User: The target is a DUF4286 domain-containing protein from a Flavobacteriaceae bacterium: MIIYNITAVVEPSQLNSWQAFTSSFLKGLMKTNFFTAVKYCKIYTPSNEAPSFSIQCTTSSQERLLSFLEEHAQDFDQMVAEAFGDQVLLFKTTLEEIEHLSSS

The starting minibinder, 71 residues long, is: SSSSSDSAALRRVYRLVRNLVRNLAAGLDPEVGEEIMALLEEAEENAESLEEYREQAQPIIDLIIEIQAEN

This is the structural model for those sequences.
Amino acid sequence: MIIYNITAVVEPSQLNSWQAFTSSFLKGLMKTNFFTAVKYCKIYTPSNEAPSFSIQCTTSSQERLLSFLEEHAQDFDQMVAEAFGDQVLLFKTTLEEIEHLSSS
Amino acid sequence: SSSSSDSAALRRVYRLVRNLVRNLAAGLDPEVGEEIMALLEEAEENAESLEEYREQAQPIIDLIIEIQAEN
């Protein structure tokens, strides 16, 4: 499994606007049909100076992710840039899930 | 002289990224975290634009996330 991880750091004054924005942003990611799951997490921070979040998008292969990057990713980046400018910054990291252990 | 809004935007971005990197690196060996913060400071000194800074910061953030994913 491939995880497309989007790390967001948010200017504190934009936090409420960011939280309202993410509802449609996450649904939009799922509606592309490139991801089987989208997980939205807050990253614990020692202070409130840079609220940070992880949006983890799971897909089946690196080829599937590449197609998403070519077809859709710029539109999502533009949505954030138009809404927040430099007050929300996104950083993207591709991860491969090597092992998944769960209690069942 | 440069516009105060341009300087404020650049300082905001530096602050946000520093705090993000510090937060991500908090679970790492302190010596590794210090090396990562030094790389970020070097990017701030070398970058001539916000776009260039984000390009230089991206691999630093990737490195931390990849290290965290391995452990």

Where do they meet?

Advisor: Binder helices 1 and 3 lie across the target's strands, covering V9, L89, F91, T93 and L95. Acidic target loop residues E11, E49 and D86 border the site. All structures and binding outcomes here are computational estimates, and none has been measured.

User: Could V13->Y, R15->E and E66->V cost the binder some of its grip?

Advisor: Yes, the predicted grip loosens sharply, with no reliable placement on the target. In the parent sequence, the best design so far, V13 rests on target L89, R15 pairs with target E11, and E66 grazes the strand. Glutamate at 15 may repel E11, but no swap is isolated.

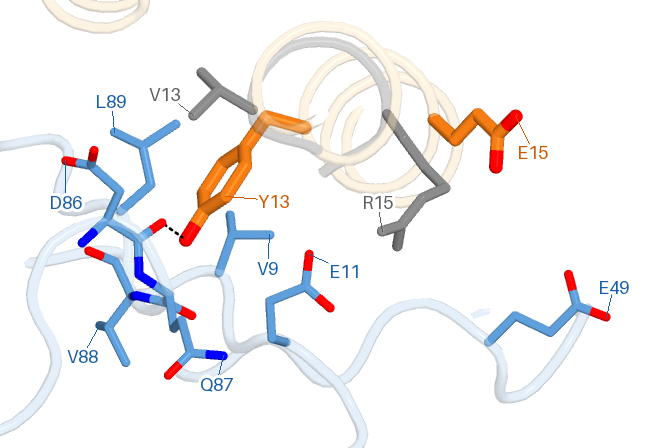
V13->Y and R15->E near target E11, D86 and L89, with old side chains gray, new ones orange and target residues blue. These views use one predicted model apiece and draw its polar contacts as dashes; the description keeps to bonds found in a majority of the models.

User: What verdict would you give V17->M?

Advisor: Strongly unfavourable; predicted binding plunges, and the complex is no longer modelled convincingly. Binder V17 sits against target F91, where there may be too little room for the longer methionine.

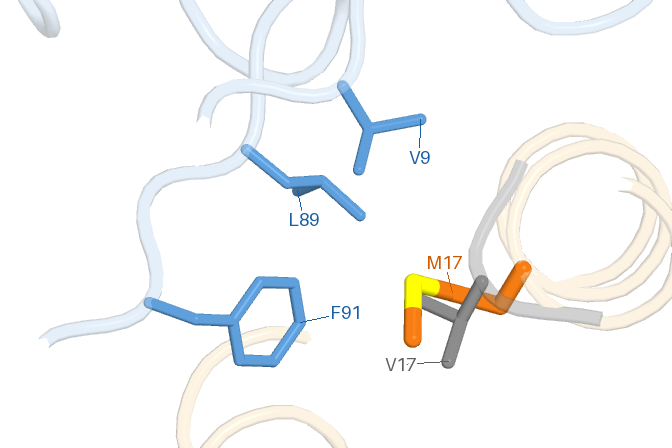
V17->M beside target V9, L89 and F91.

User: Is binding lost with S1->H and I65->V?

Advisor: No, it's predicted to be preserved. Binder position 1 makes no lasting contact either way, and valine in helix 3 reaches target T93 and L95 as isoleucine does. With no gain, the parent sequence stays.

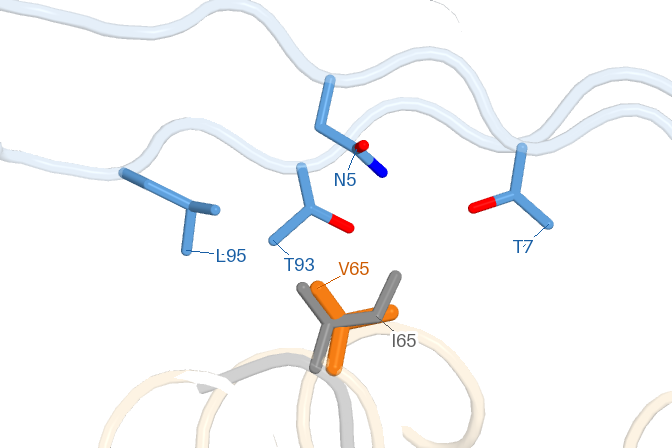
I65->V beside target T93 and L95.

User: Could R15->N, N23->A and D62->Y weaken the grip?

Advisor: Yes, the predicted grip loosens greatly, leaving no trustworthy pose. The swaps remove the side chains that form a salt bridge with target E11, lean on target T45 and P46, and hydrogen-bond to target T93. Any of them could be responsible.

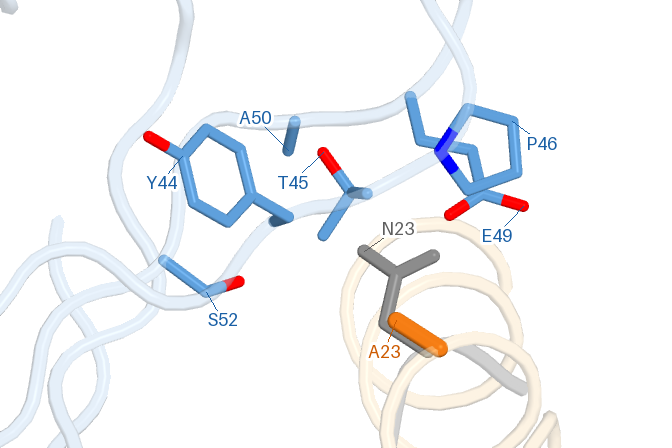
N23->A near target T45, P46 and E49.

User: How would you judge R12->H, R15->Q and N19->A?

Advisor: Neutral; predicted binding is flat, and the parent sequence stands. Salt bridges to target D86 and E11 go, as does the hydrogen bond to target E49. However, binder H12 bonds to the D86 backbone, A19 nestles against target E49 and A50, and binder R22 pairs with E49, which may compensate.

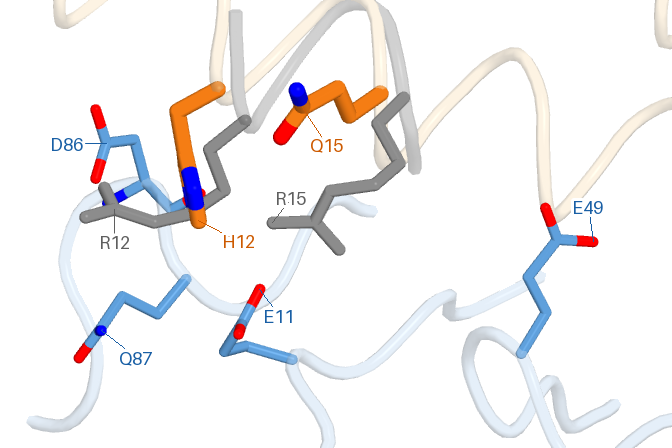
R12->H and R15->Q near target E11, D86 and Q87.

User: Is binding lost with R12->F, D62->Q and I65->L?

Advisor: Yes, predicted binding declines steeply, and the binder's position becomes uncertain. Phenylalanine cannot keep arginine's salt bridge to target D86, while the other swaps alter the side chains over target T93 and L95. Their effects can't be separated.

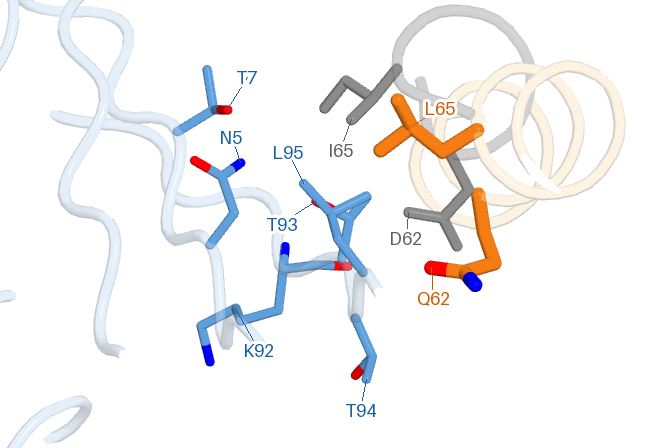
I65->L and D62->Q near target K92, T93 and L95.

User: Could I65->V alone cost some grip?

Advisor: No, the predicted grip stays as before. Valine still touches target T93 and L95, so isoleucine's extra carbon seems dispensable. The parent sequence is unchanged.

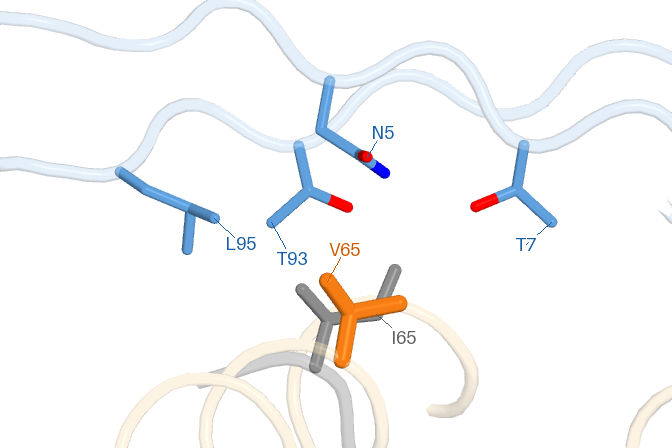
I65->V beside target T93 and L95.

User: What is your verdict on V13->D, L20->M and D62->N?

Advisor: Neutral; predicted binding holds level, so none is kept. Binder D13 still meets target L89, though its charge sits near the like-charged target D86. M20 trades target T7 for S52 while retaining V9 and F91, and N62 keeps the hydrogen bond to target T93. Preserving those central contacts may be enough.

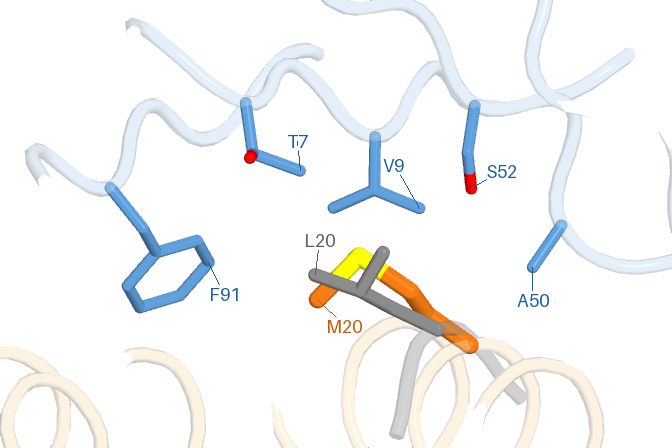
L20->M among target T7, V9, S52 and F91.

User: Does binding suffer with R12->N and V13->R?

Advisor: Yes, predicted binding declines. Position 12 loses its salt bridge to target D86, and position 13 leaves target L89, only skimming the acidic rim. Binder L16 and L20 also slip off target L89 and V9 respectively, suggesting that helix 1 shifts on the hydrophobic patch.

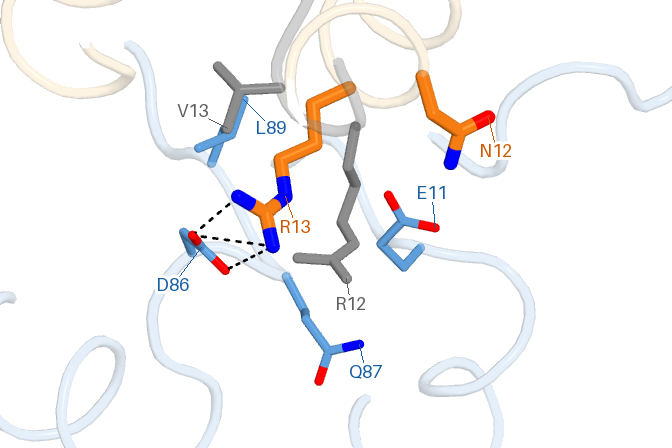
V13->R and R12->N near target E11, D86 and L89.

User: Could R15->H and N19->D loosen the binder's hold?

Advisor: Yes, the predicted hold is far weaker, with no dependable bound model. The parent's R15 pairs with target E11, and its N19 bonds to target E49. An earlier candidate tolerates replacing both, so aspartate's negative charge beside E49 is a plausible but unproven cause.

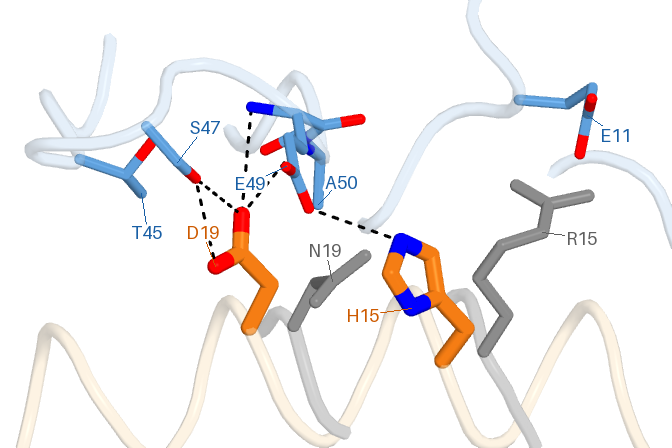
N19->D and R15->H near target E11, E49 and A50.

User: What verdict would you give A9->R and V17->T?

Advisor: Favourable; predicted binding goes up, and this candidate becomes the parent sequence. In helix 1, alanine hardly reaches target D86, whereas arginine forms a salt bridge with it. Threonine, about valine's size, touches target F91 more lightly. The new charge pair is the likelier explanation, though neither swap is tested alone.

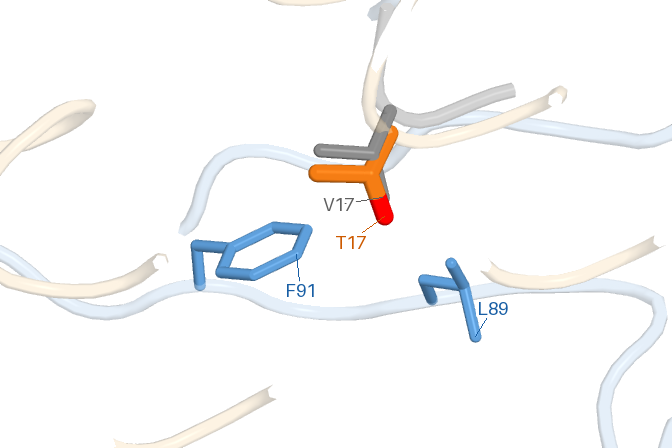
V17->T beside target L89 and F91.

User: Is binding lost with N19->Q, I65->V and E66->Q?

Advisor: No, predicted binding improves, and all three carry forward. Binder N19 now only rests on target A50, but the longer glutamine hydrogen-bonds to its backbone and also meets target E49. V65 keeps target T93 and L95, and Q66 stays peripheral. Since I65->V alone is neutral, the new bond may be what helps.

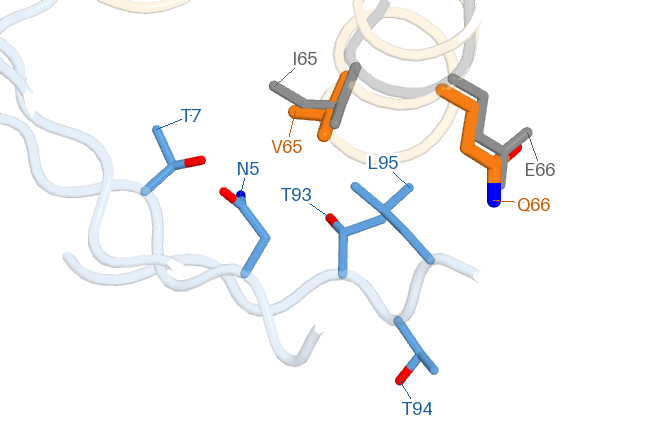
I65->V and E66->Q near target T93, T94 and L95.

User: Could D62->S cost the binder some grip?

Advisor: No, the predicted grip tightens, and the swap joins the parent sequence. Serine keeps aspartate's hydrogen bond to target T93 and adds one to the backbone of target K92. Binder Q58 also settles against K92, although V65 leaves target L95. The smaller side chain probably lets helix 3 fit this stretch of strand more closely.

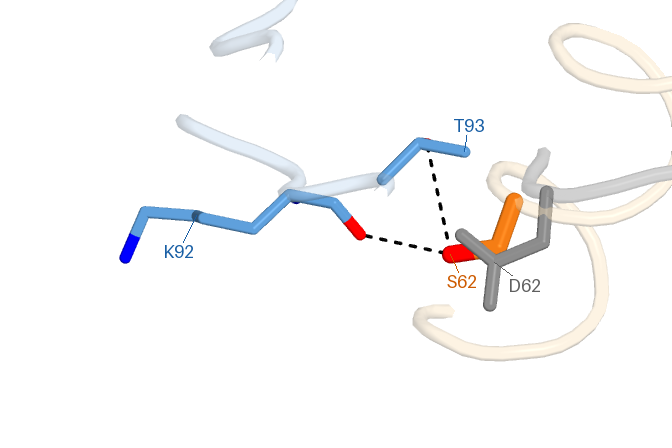
D62->S beside target K92 and T93.

User: How do Q19->L, R54->I and Q66->R fare?

Advisor: Unfavourably; predicted binding goes down. Leucine keeps touching target E49 and A50 but loses the backbone hydrogen bond. In helix 3, I54 meets target F91 but gives up arginine's contact with L89 and bond to the L90 backbone. Position 66 stays against target T93. The lost bonds may explain the drop.

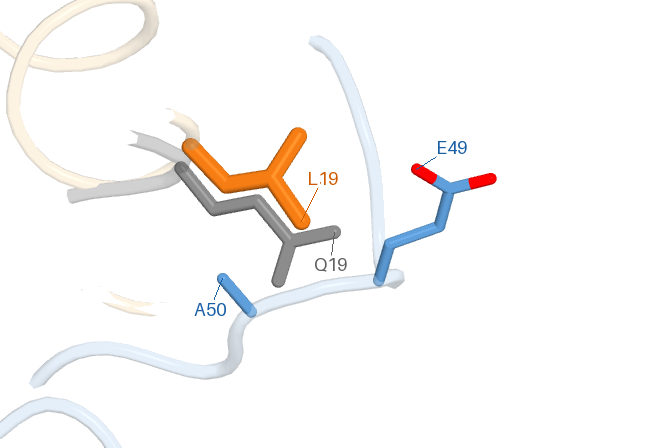
Q19->L beside target E49 and A50.

User: Is binding lost with I61->V?

Advisor: No, it's expected to be preserved. Both side chains lie against target F91 from helix 3, so the smaller one appears sufficient. The parent sequence keeps isoleucine.

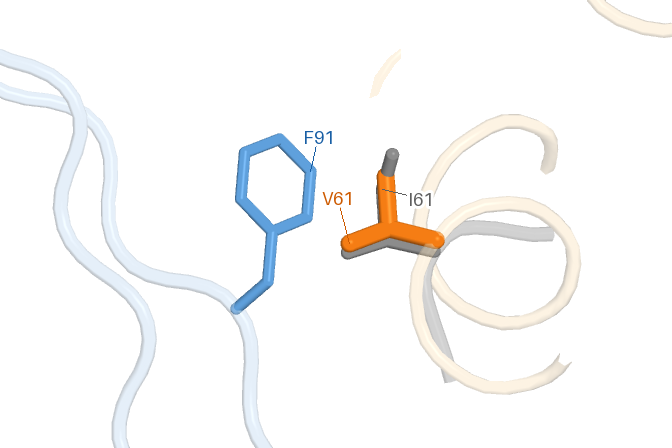
I61->V beside target F91.

User: Could A26->K weaken the grip?

Advisor: No, the predicted grip is unchanged, and the swap isn't adopted. Alanine has no stable contact, and lysine merely brushes target P46. Binder N23 moves its hydrogen bond from the backbone of target A50 to that of Y44, perhaps an even exchange.

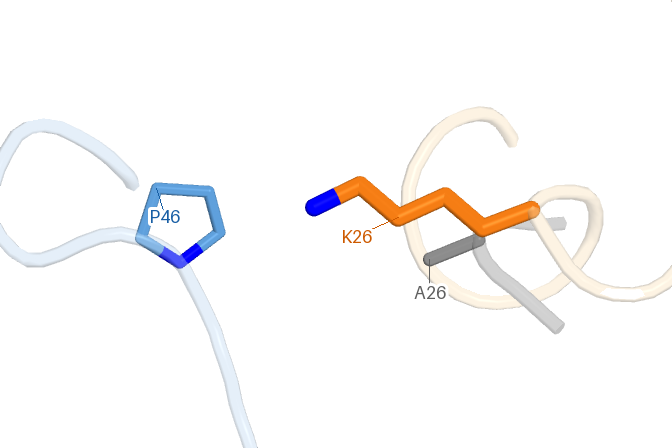
A26->K near target P46.

User: What is the verdict on R9->K, L20->A and A57->M?

Advisor: Strongly unfavourable; predicted binding falls a long way. Lysine touches target D86 without arginine's salt bridge, though binder R12 forms one instead. Alanine at 20 keeps target V9 but loses T7 and F91, which M57 only grazes, like A57. A gap at position 20 is the likeliest cause, but isn't isolated.

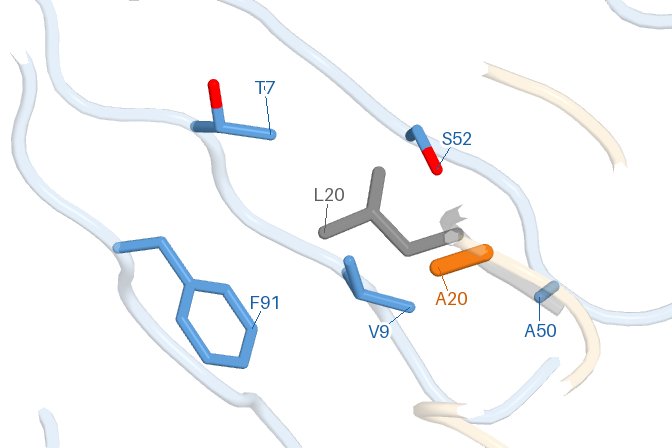
L20->A among target T7, V9 and F91.

User: Is binding lost with S7->Q, E45->R and R54->K?

Advisor: No, predicted binding is preserved, and the parent sequence remains. Binder positions 7 and 45 stay clear of the target. Lysine at 54 drops the bond to target L90's backbone and only skims L89 and F91, so that bond seems inessential.

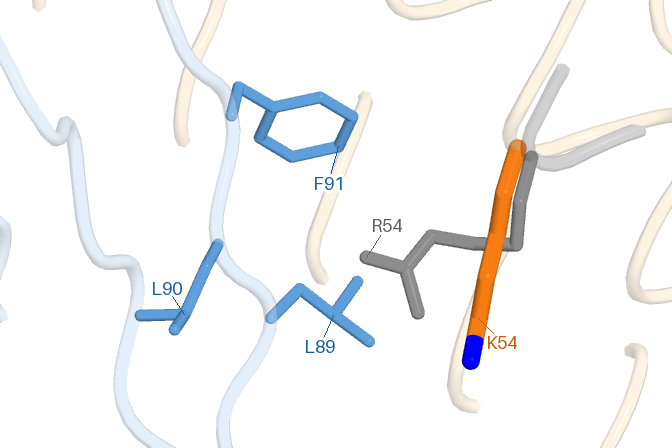
R54->K near target L89, L90 and F91.

User: Could V21->A, L39->K and I61->V cost some grip?

Advisor: No, the predicted grip tightens, and all three are kept. Binder positions 21 and 39 have no consistent target contact before or after, and V61 still meets target F91, a swap that is neutral alone. The contacts don't explain this gain.

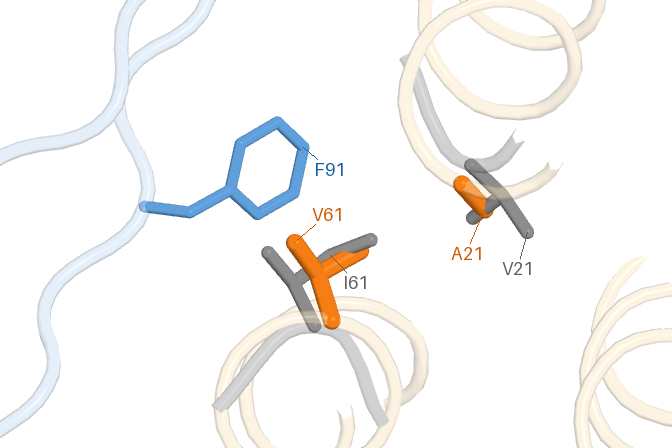
I61->V and V21->A, shown with target F91.

User: Which design is best overall?

Advisor: That last candidate, predicted to bind far better than the start, with a confidently modelled interface. It carries A9->R, V17->T, N19->Q, V21->A, L39->K, I61->V, D62->S, I65->V and E66->Q.

Its sequence is: SSSSSDSARLRRVYRLTRQLARNLAAGLDPEVGEEIMAKLEEAEENAESLEEYREQAQPIVSLIVQIQAEN

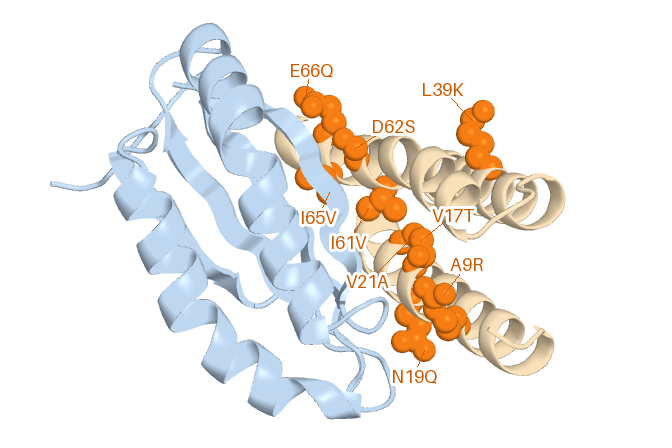
The final complex, with the target pale blue, the binder pale orange and side chains that differ from the start as orange spheres.

User: What does this target want from a binder?

Advisor: The predictions favour a closely fitted hydrophobic centre. Binder V13, L16 and L20 cover target L89, V9 and F91, with leucine or methionine suiting position 20. Compact valine or threonine suits 17, and valine suffices at 61 and 65.

Around that centre, they favour arginine at 9 facing target D86, glutamine at 19 reaching the A50 backbone, and Q58 and a small polar serine at 62 bonding along target K92 and T93. Binder R15 pairs with target E11, though glutamine is tolerated in one combination.

The clearest thing to avoid is methionine at 17. With less certainty, because they appear only alongside other swaps, the predictions also disfavour alanine at 20, large residues at 13 or 62, and negative charge at 15 or 19, facing target E11 and E49.